# Nanobody substitutions against a YCII-related domain protein

Target, a YCII-related domain-containing protein from Pseudomonadota: MHSSNWREVMRYFSTFVPDQKTNPLHKPTGAEQEAMGKFVAESIARGEFISGGGFLPLNHGCIVRRTNGKAQVIDGPYVESKELVGGFAMLEYPTREAAIEGAKRFLEVAGDGECVTYAIMSEEECNDAQAAAA

Starting nanobody (VHH): QVQLVESGGGLVQAGGSLRLSCAASGRTISTDVMGWFRQAPGKEREFVAVVDGDGSYTDYAHSVKGRFTISRDNAKNTVYLQMNSLKPEDTAVYYCAVAVILPGGQLELYWGQGTQVTVSS

The predicted pose of the binder on its target:
Amino acid sequence: MHSSNWREVMRYFSTFVPDQKTNPLHKPTGAEQEAMGKFVAESIARGEFISGGGFLPLNHGCIVRRTNGKAQVIDGPYVESKELVGGFAMLEYPTREAAIEGAKRFLEVAGDGECVTYAIMSEEECNDAQAAAA
Amino acid sequence: QVQLVESGGGLVQAGGSLRLSCAASGRTISTDVMGWFRQAPGKEREFVAVVDGDGSYTDYAHSVKGRFTISRDNAKNTVYLQMNSLKPEDTAVYYCAVAVILPGGQLELYWGQGTQVTVSS
């Protein structure tokens, strides 16, 4: 069956940042590890999880802003935490609504925080965008 | 740096059985999610089976359910795929994968090099 090649599936990039006050970084309990493991195994089985990784605190990264032709490095102020502050995942879902439900399920296991999820343009959408700009 | 090495592939007649092994090195995988995937020529890689760290949760692709069994032996740092009642459509390169769960809900996904399974009619 080739229906998945006809765009019943969208690719998403999502970031997760835990709420530092209500979900501070901690050593996970055995129960927390088991719950996240099961969630991940289910996501793999459904073809939803493609890849992922973590972020180091922003003081290991940078913000560079260009305003009126001049670049400025914004090394933000002293960071409250020097630990990992979030992560990212590449995901596949058939609809935006499914992506929203996936994020809700993830947050039930990962705890309080924010998932920002971007829909990634397909190759066809990229080609259409280039044609429109011409 | 986890390394995964699959073995146990080969040529087998339809109705036969094979047992694939995936040996991990460079990391103890006892709490990691392990899976098997396969890729037939000209097709996308597809999910086959998955098991969580303590082995309490398993799941399978519909096309292999009842015929394939995933298991793990944490003492040997190894995951297995027992494949029974093999069909020509099971012909593919089989890949082992590990999803490493880190604090804060973060994941890294690693792949093996693959082992060929060919099922002749």

Numbering is sequential along each chain, not an antibody scheme. CDR1, CDR2 and the framework residues F37 and F47 lie along a target helix that includes G37, V40, A41, I44 and A45. CDR3 also reaches target F49 and the strand glycines G53, G54 and G86.

All structures and binding outcomes here are computed, and none is measured. Each candidate is made from the parent sequence, the best design so far, and compared with it.

## Q106T

Q106T in CDR3 scores level with the parent sequence. Glutamine lies against target G54 and G86 and hydrogen-bonds to the G86 backbone, whereas threonine meets target F16 and G87. The exchange appears even, and Q106 stays.

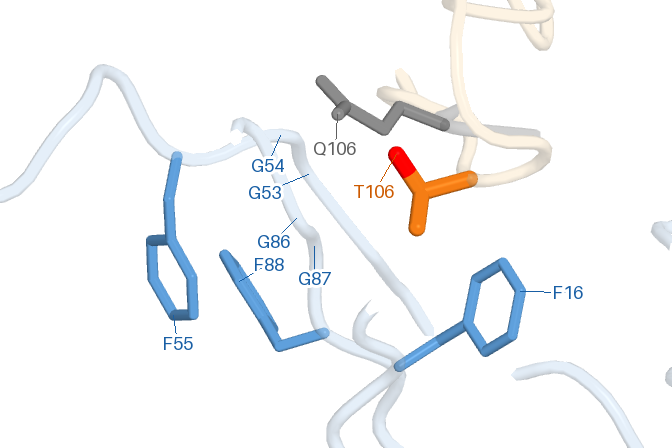
Q106T near target F16, G86 and G87, with the old side chain gray, the new one orange and target residues blue. These views use one predicted model apiece and draw its polar contacts as dashes; some don't hold up in repeat predictions, and the text doesn't count them.

## V33L

V33L in CDR1 is predicted to diminish binding sharply. Valine fits against target G37, V40 and A41, and with leucine the model finds no reliable pose. The longer side chain probably lacks room so close to the helix.

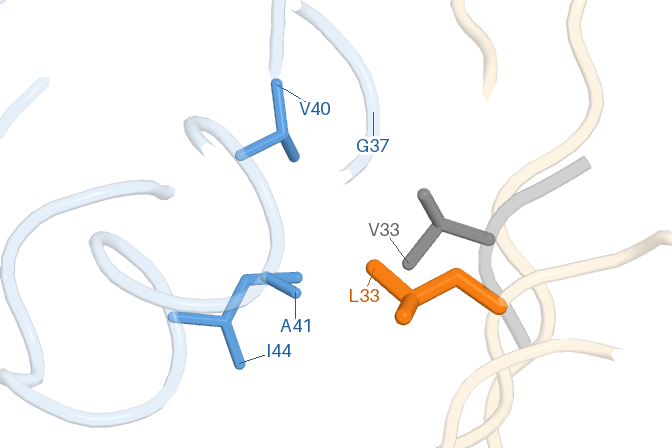
V33L beside target G37, V40 and A41.

## G104V

G104V in CDR3 leaves predicted binding about unchanged. Glycine grazes target F16 and L25, and valine adds only a faint touch on target P18. The parent sequence stands.

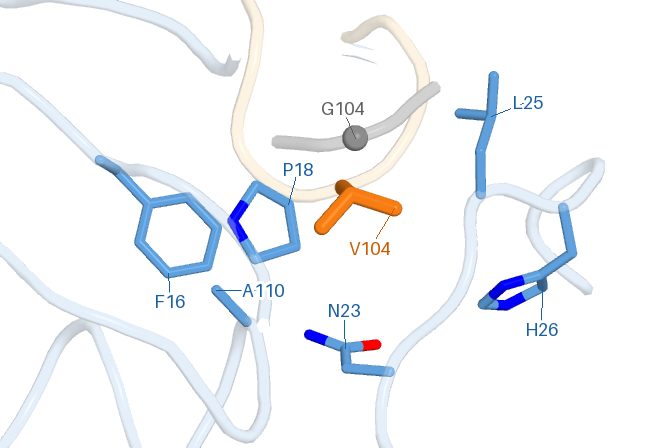
G104V near target F16, P18 and L25.

## V33D

With V33D, the nanobody is far less likely to bind, by the model, and cannot be placed with confidence. Aspartate is close to valine in size, so the likely cost is burying a charge against nonpolar target G37, V40 and A41.

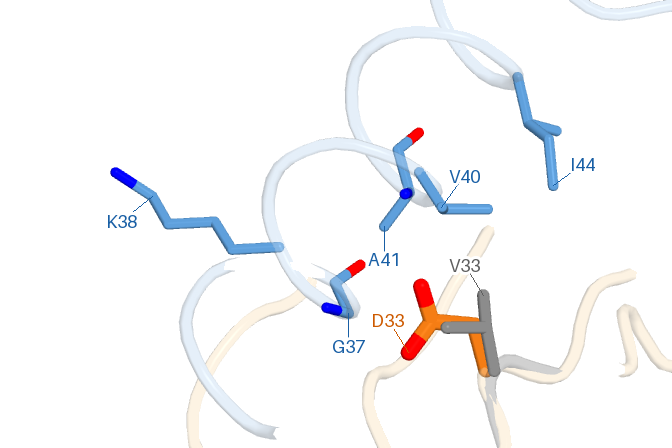
V33D laid onto the parent pose, beside target G37, V40 and A41.

## G104L

G104L scores about the same as the parent sequence. Leucine makes real contact with target P18 and L25, where glycine only skims the surface, but this brings no clear gain and is not kept.

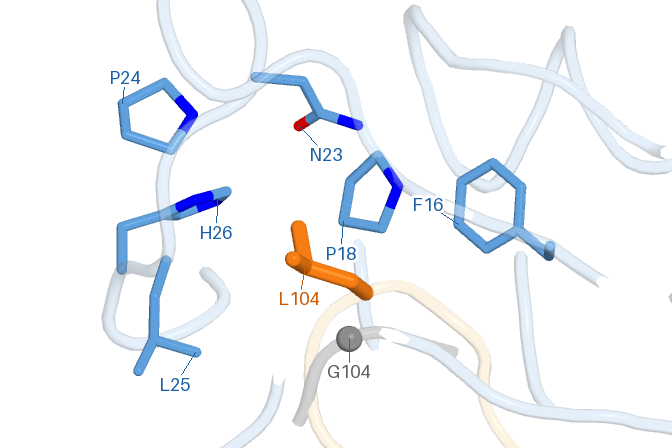
G104L near target P18, L25 and H26.

## V50F and D54K

Together, V50F and D54K in CDR2 score far below the parent sequence. V50 rests on target A41, and D54 sits near the like charge of target E34. Lysine might ease that repulsion, while phenylalanine might crowd the helix. The candidate has no dependable pose, and the two effects cannot be separated.

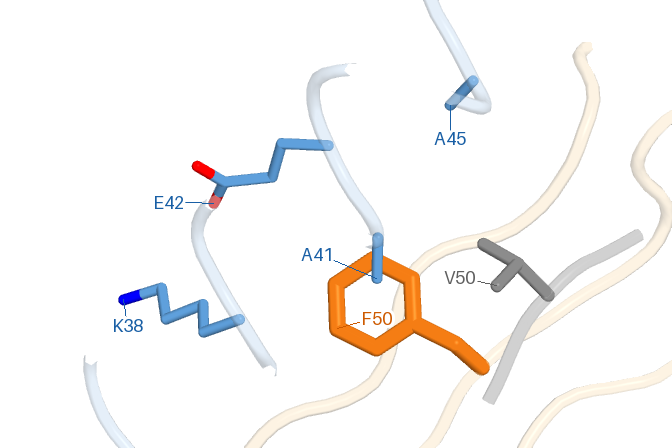
V50F beside target K38, A41 and A45.

## L109W

L109W in CDR3 is predicted to diminish binding. Leucine leans on target F49, and with tryptophan the docking becomes uncertain. Both are hydrophobic, so the size or shape of the ring is the plausible problem.

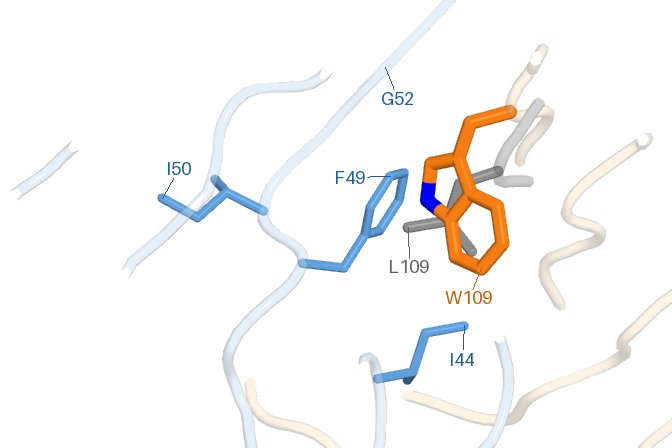
L109W near target I44 and F49.

## Y57G and P103S

Y57G in CDR2 with P103S in CDR3 makes binding far less likely, by the model, and leaves no trustworthy pose. Y57 covers target K38, A41 and E42, while P103 only brushes target L25 and H26. Losing the aromatic ring could matter, as could loosening CDR3, but neither substitution is tested alone.

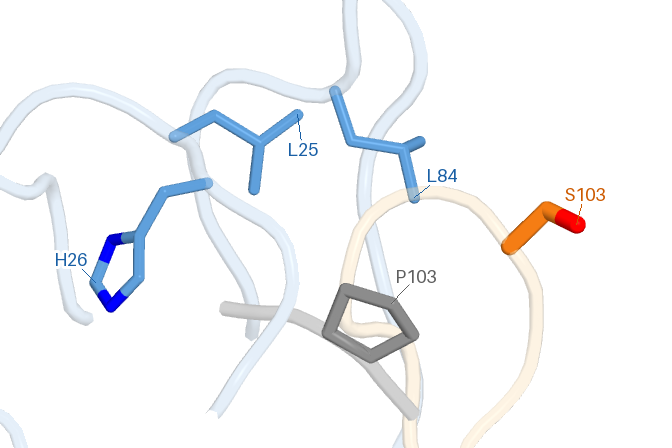
P103S laid onto the parent pose, near target L25, H26 and L84.

## A99E

A99E in CDR3 scores far below the parent sequence. Alanine just reaches target V40 and I44, and glutamate yields no convincing complex. A carboxylate beside these hydrophobic residues would probably shed water without finding a partner.

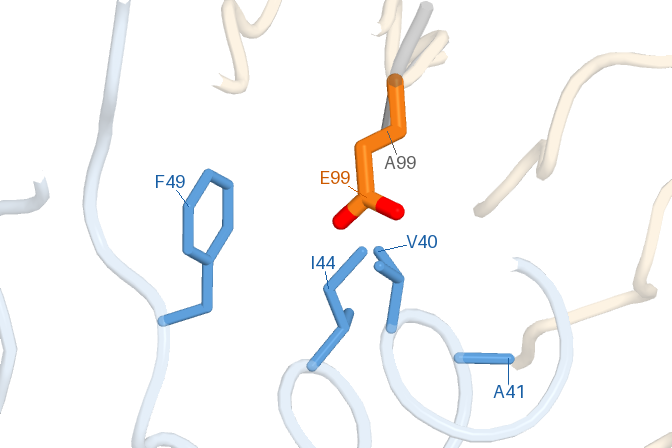
A99E laid onto the parent pose, near target V40, I44 and F49.

## V33I

V33I is predicted to diminish binding, though less severely than leucine or aspartate. Isoleucine keeps valine's branching and adds one carbon, yet the fit against target G37, V40 and A41 gives way to an uncertain pose. This suggests a tightly limited space, and V33 stays.

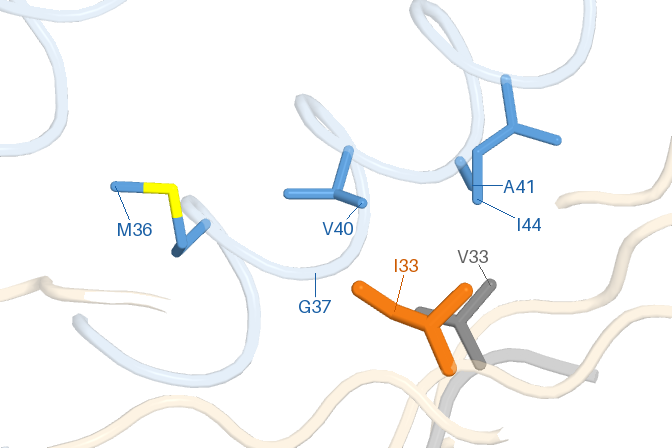
V33I beside target G37, V40 and A41.

## D52G

D52G in CDR2 scores below the parent sequence. Aspartate lightly touches target G37 and K38, and glycine holds no consistent contact. So small a loss hardly explains the result, though the aspartate may support the loop's shape or complement the lysine's charge.

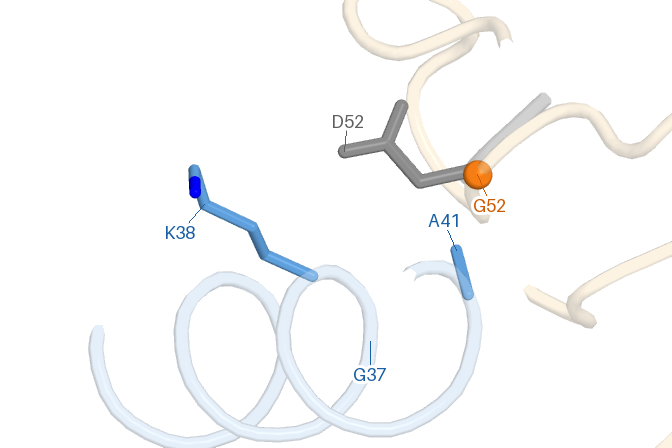
D52G near target G37, K38 and A41.

## D52E

The D52E candidate is less likely to bind, by the model. Glutamate makes fuller contact with target K38, but brings its charge close to target E34. Repulsion may outweigh the added packing, and D52 is retained.

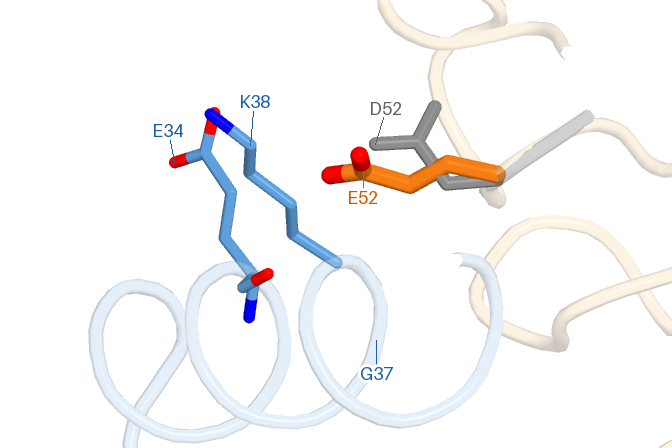
D52E near target E34, G37 and K38.

## L107P

L107P in CDR3 is predicted to boost binding and enters the parent sequence. Proline keeps leucine's contacts with target V40 and F49 and its backbone hydrogen bond with target G53. The differences lie elsewhere: binder L102, Q106 and E108 gain contacts with target G53, F16 and G52 respectively, while binder V33 loses target V40. Proline restricts the backbone and may hold CDR3 in a shape that suits the strands.

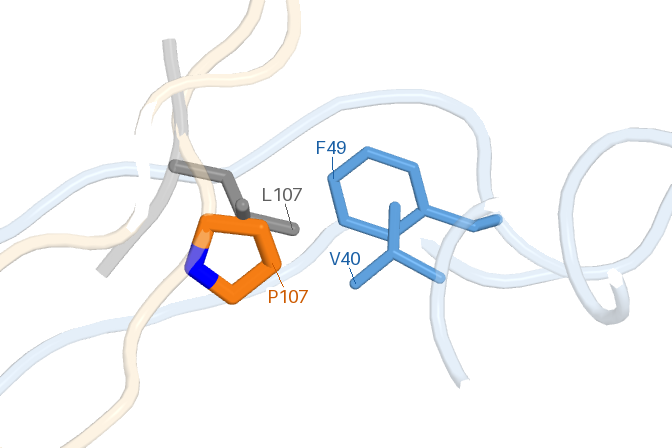
L107P beside target V40 and F49.

## E108K

E108K in CDR3 scores on a par with the new parent sequence. Glutamate contacts target G52 and G53, and lysine keeps only G53. Binder Q106 also loses its contact with target F16 and a hydrogen bond to the target F88 backbone. Charge seems to matter little here, and E108 stays.

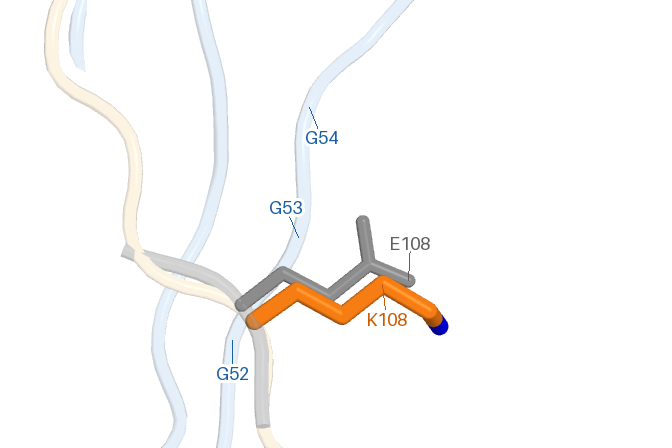
E108K near target G52, G53 and G54.

## A99L

A99L scores above the parent sequence and is carried forward. Leucine settles against target V40, which alanine scarcely reaches. Binder Q106 gains target G54 but loses its hydrogen bond to target F88, and binder Y57 loses target K38. Set beside A99E, this suggests a space that accepts a larger side chain if it is nonpolar.

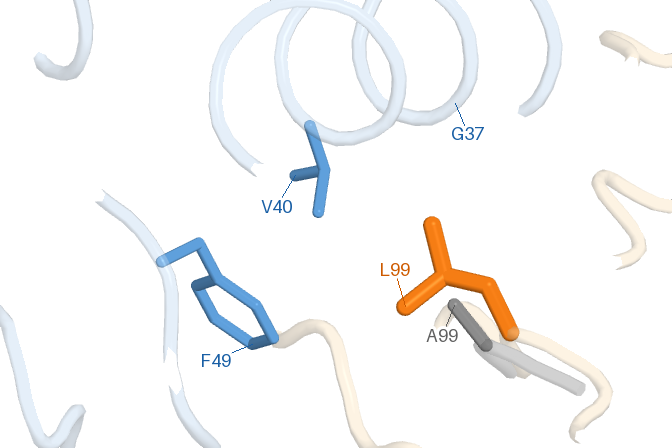
A99L near target G37, V40 and F49.

## G104W and Q106I

G104W with Q106I is predicted to boost binding, and both are kept. Tryptophan preserves glycine's backbone hydrogen bond with target H26 and nestles among target F16, P18, P24, L25, H26, L84, V85 and A110. It also hydrogen-bonds to target N23 and to the backbones of N23 and P24.

At position 106, glutamine's contacts with target G54 and G87 become isoleucine's with F16, G53, G86 and G87. Binder P103 gains target L25 and L84, binder Y57 regains target K38, and binder L102 loses target G53.

The indole may fill a pocket that valine and leucine were too small to exploit. However, those were tried in an earlier parent sequence, and no candidate isolates either new substitution, so the gain belongs to the pair.

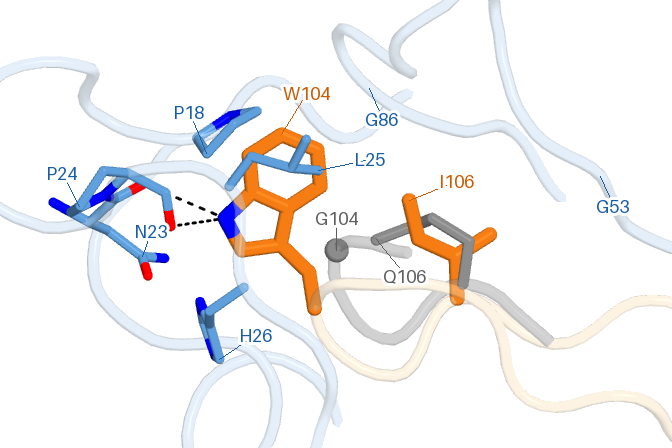
G104W and Q106I among target P18, N23, P24, L25, H26, G53 and G86.

## The final design

The best design carries A99L, G104W, Q106I and L107P. It scores far above the start, and its interface is predicted with confidence.

Final sequence: QVQLVESGGGLVQAGGSLRLSCAASGRTISTDVMGWFRQAPGKEREFVAVVDGDGSYTDYAHSVKGRFTISRDNAKNTVYLQMNSLKPEDTAVYYCAVLVILPWGIPELYWGQGTQVTVSS

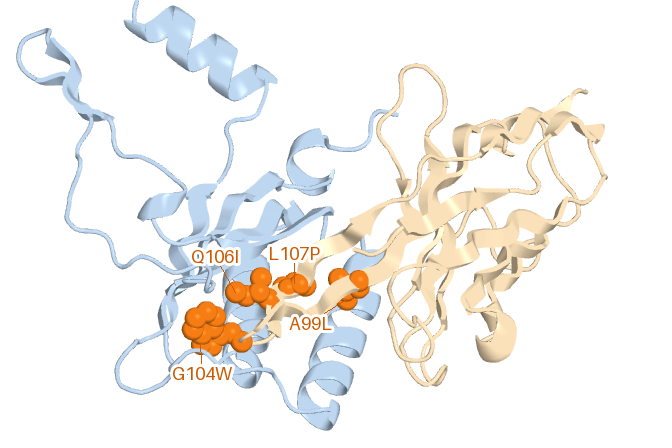
The whole final complex, with the target pale blue, the binder pale orange and side chains that differ from the start as orange spheres.

## What this target wants

Along the target helix, the predictions favor keeping the starting fit: binder V33 against target G37 and A41, binder V50 and Y57 around target A41, and framework F37 and F47 on target I44. Aspartate at binder position 52 is preferred to both glycine and glutamate. Framework E44 forms a modelled salt bridge with target R11 but also lies near target E92, and its value is untested.

The predicted gains all come from CDR3. They favor leucine at 99 against target V40, proline at 107 against target V40 and F49, and tryptophan at 104 paired with isoleucine at 106, covering target F16, the N23–H26 loop and the strand glycines. Position 108 tolerates either charge.

The predictions argue against enlarging binder V33, placing an acidic side chain at 33 or 99, and replacing L109 with tryptophan. They also disfavor V50F combined with D54K, and Y57G combined with P103S.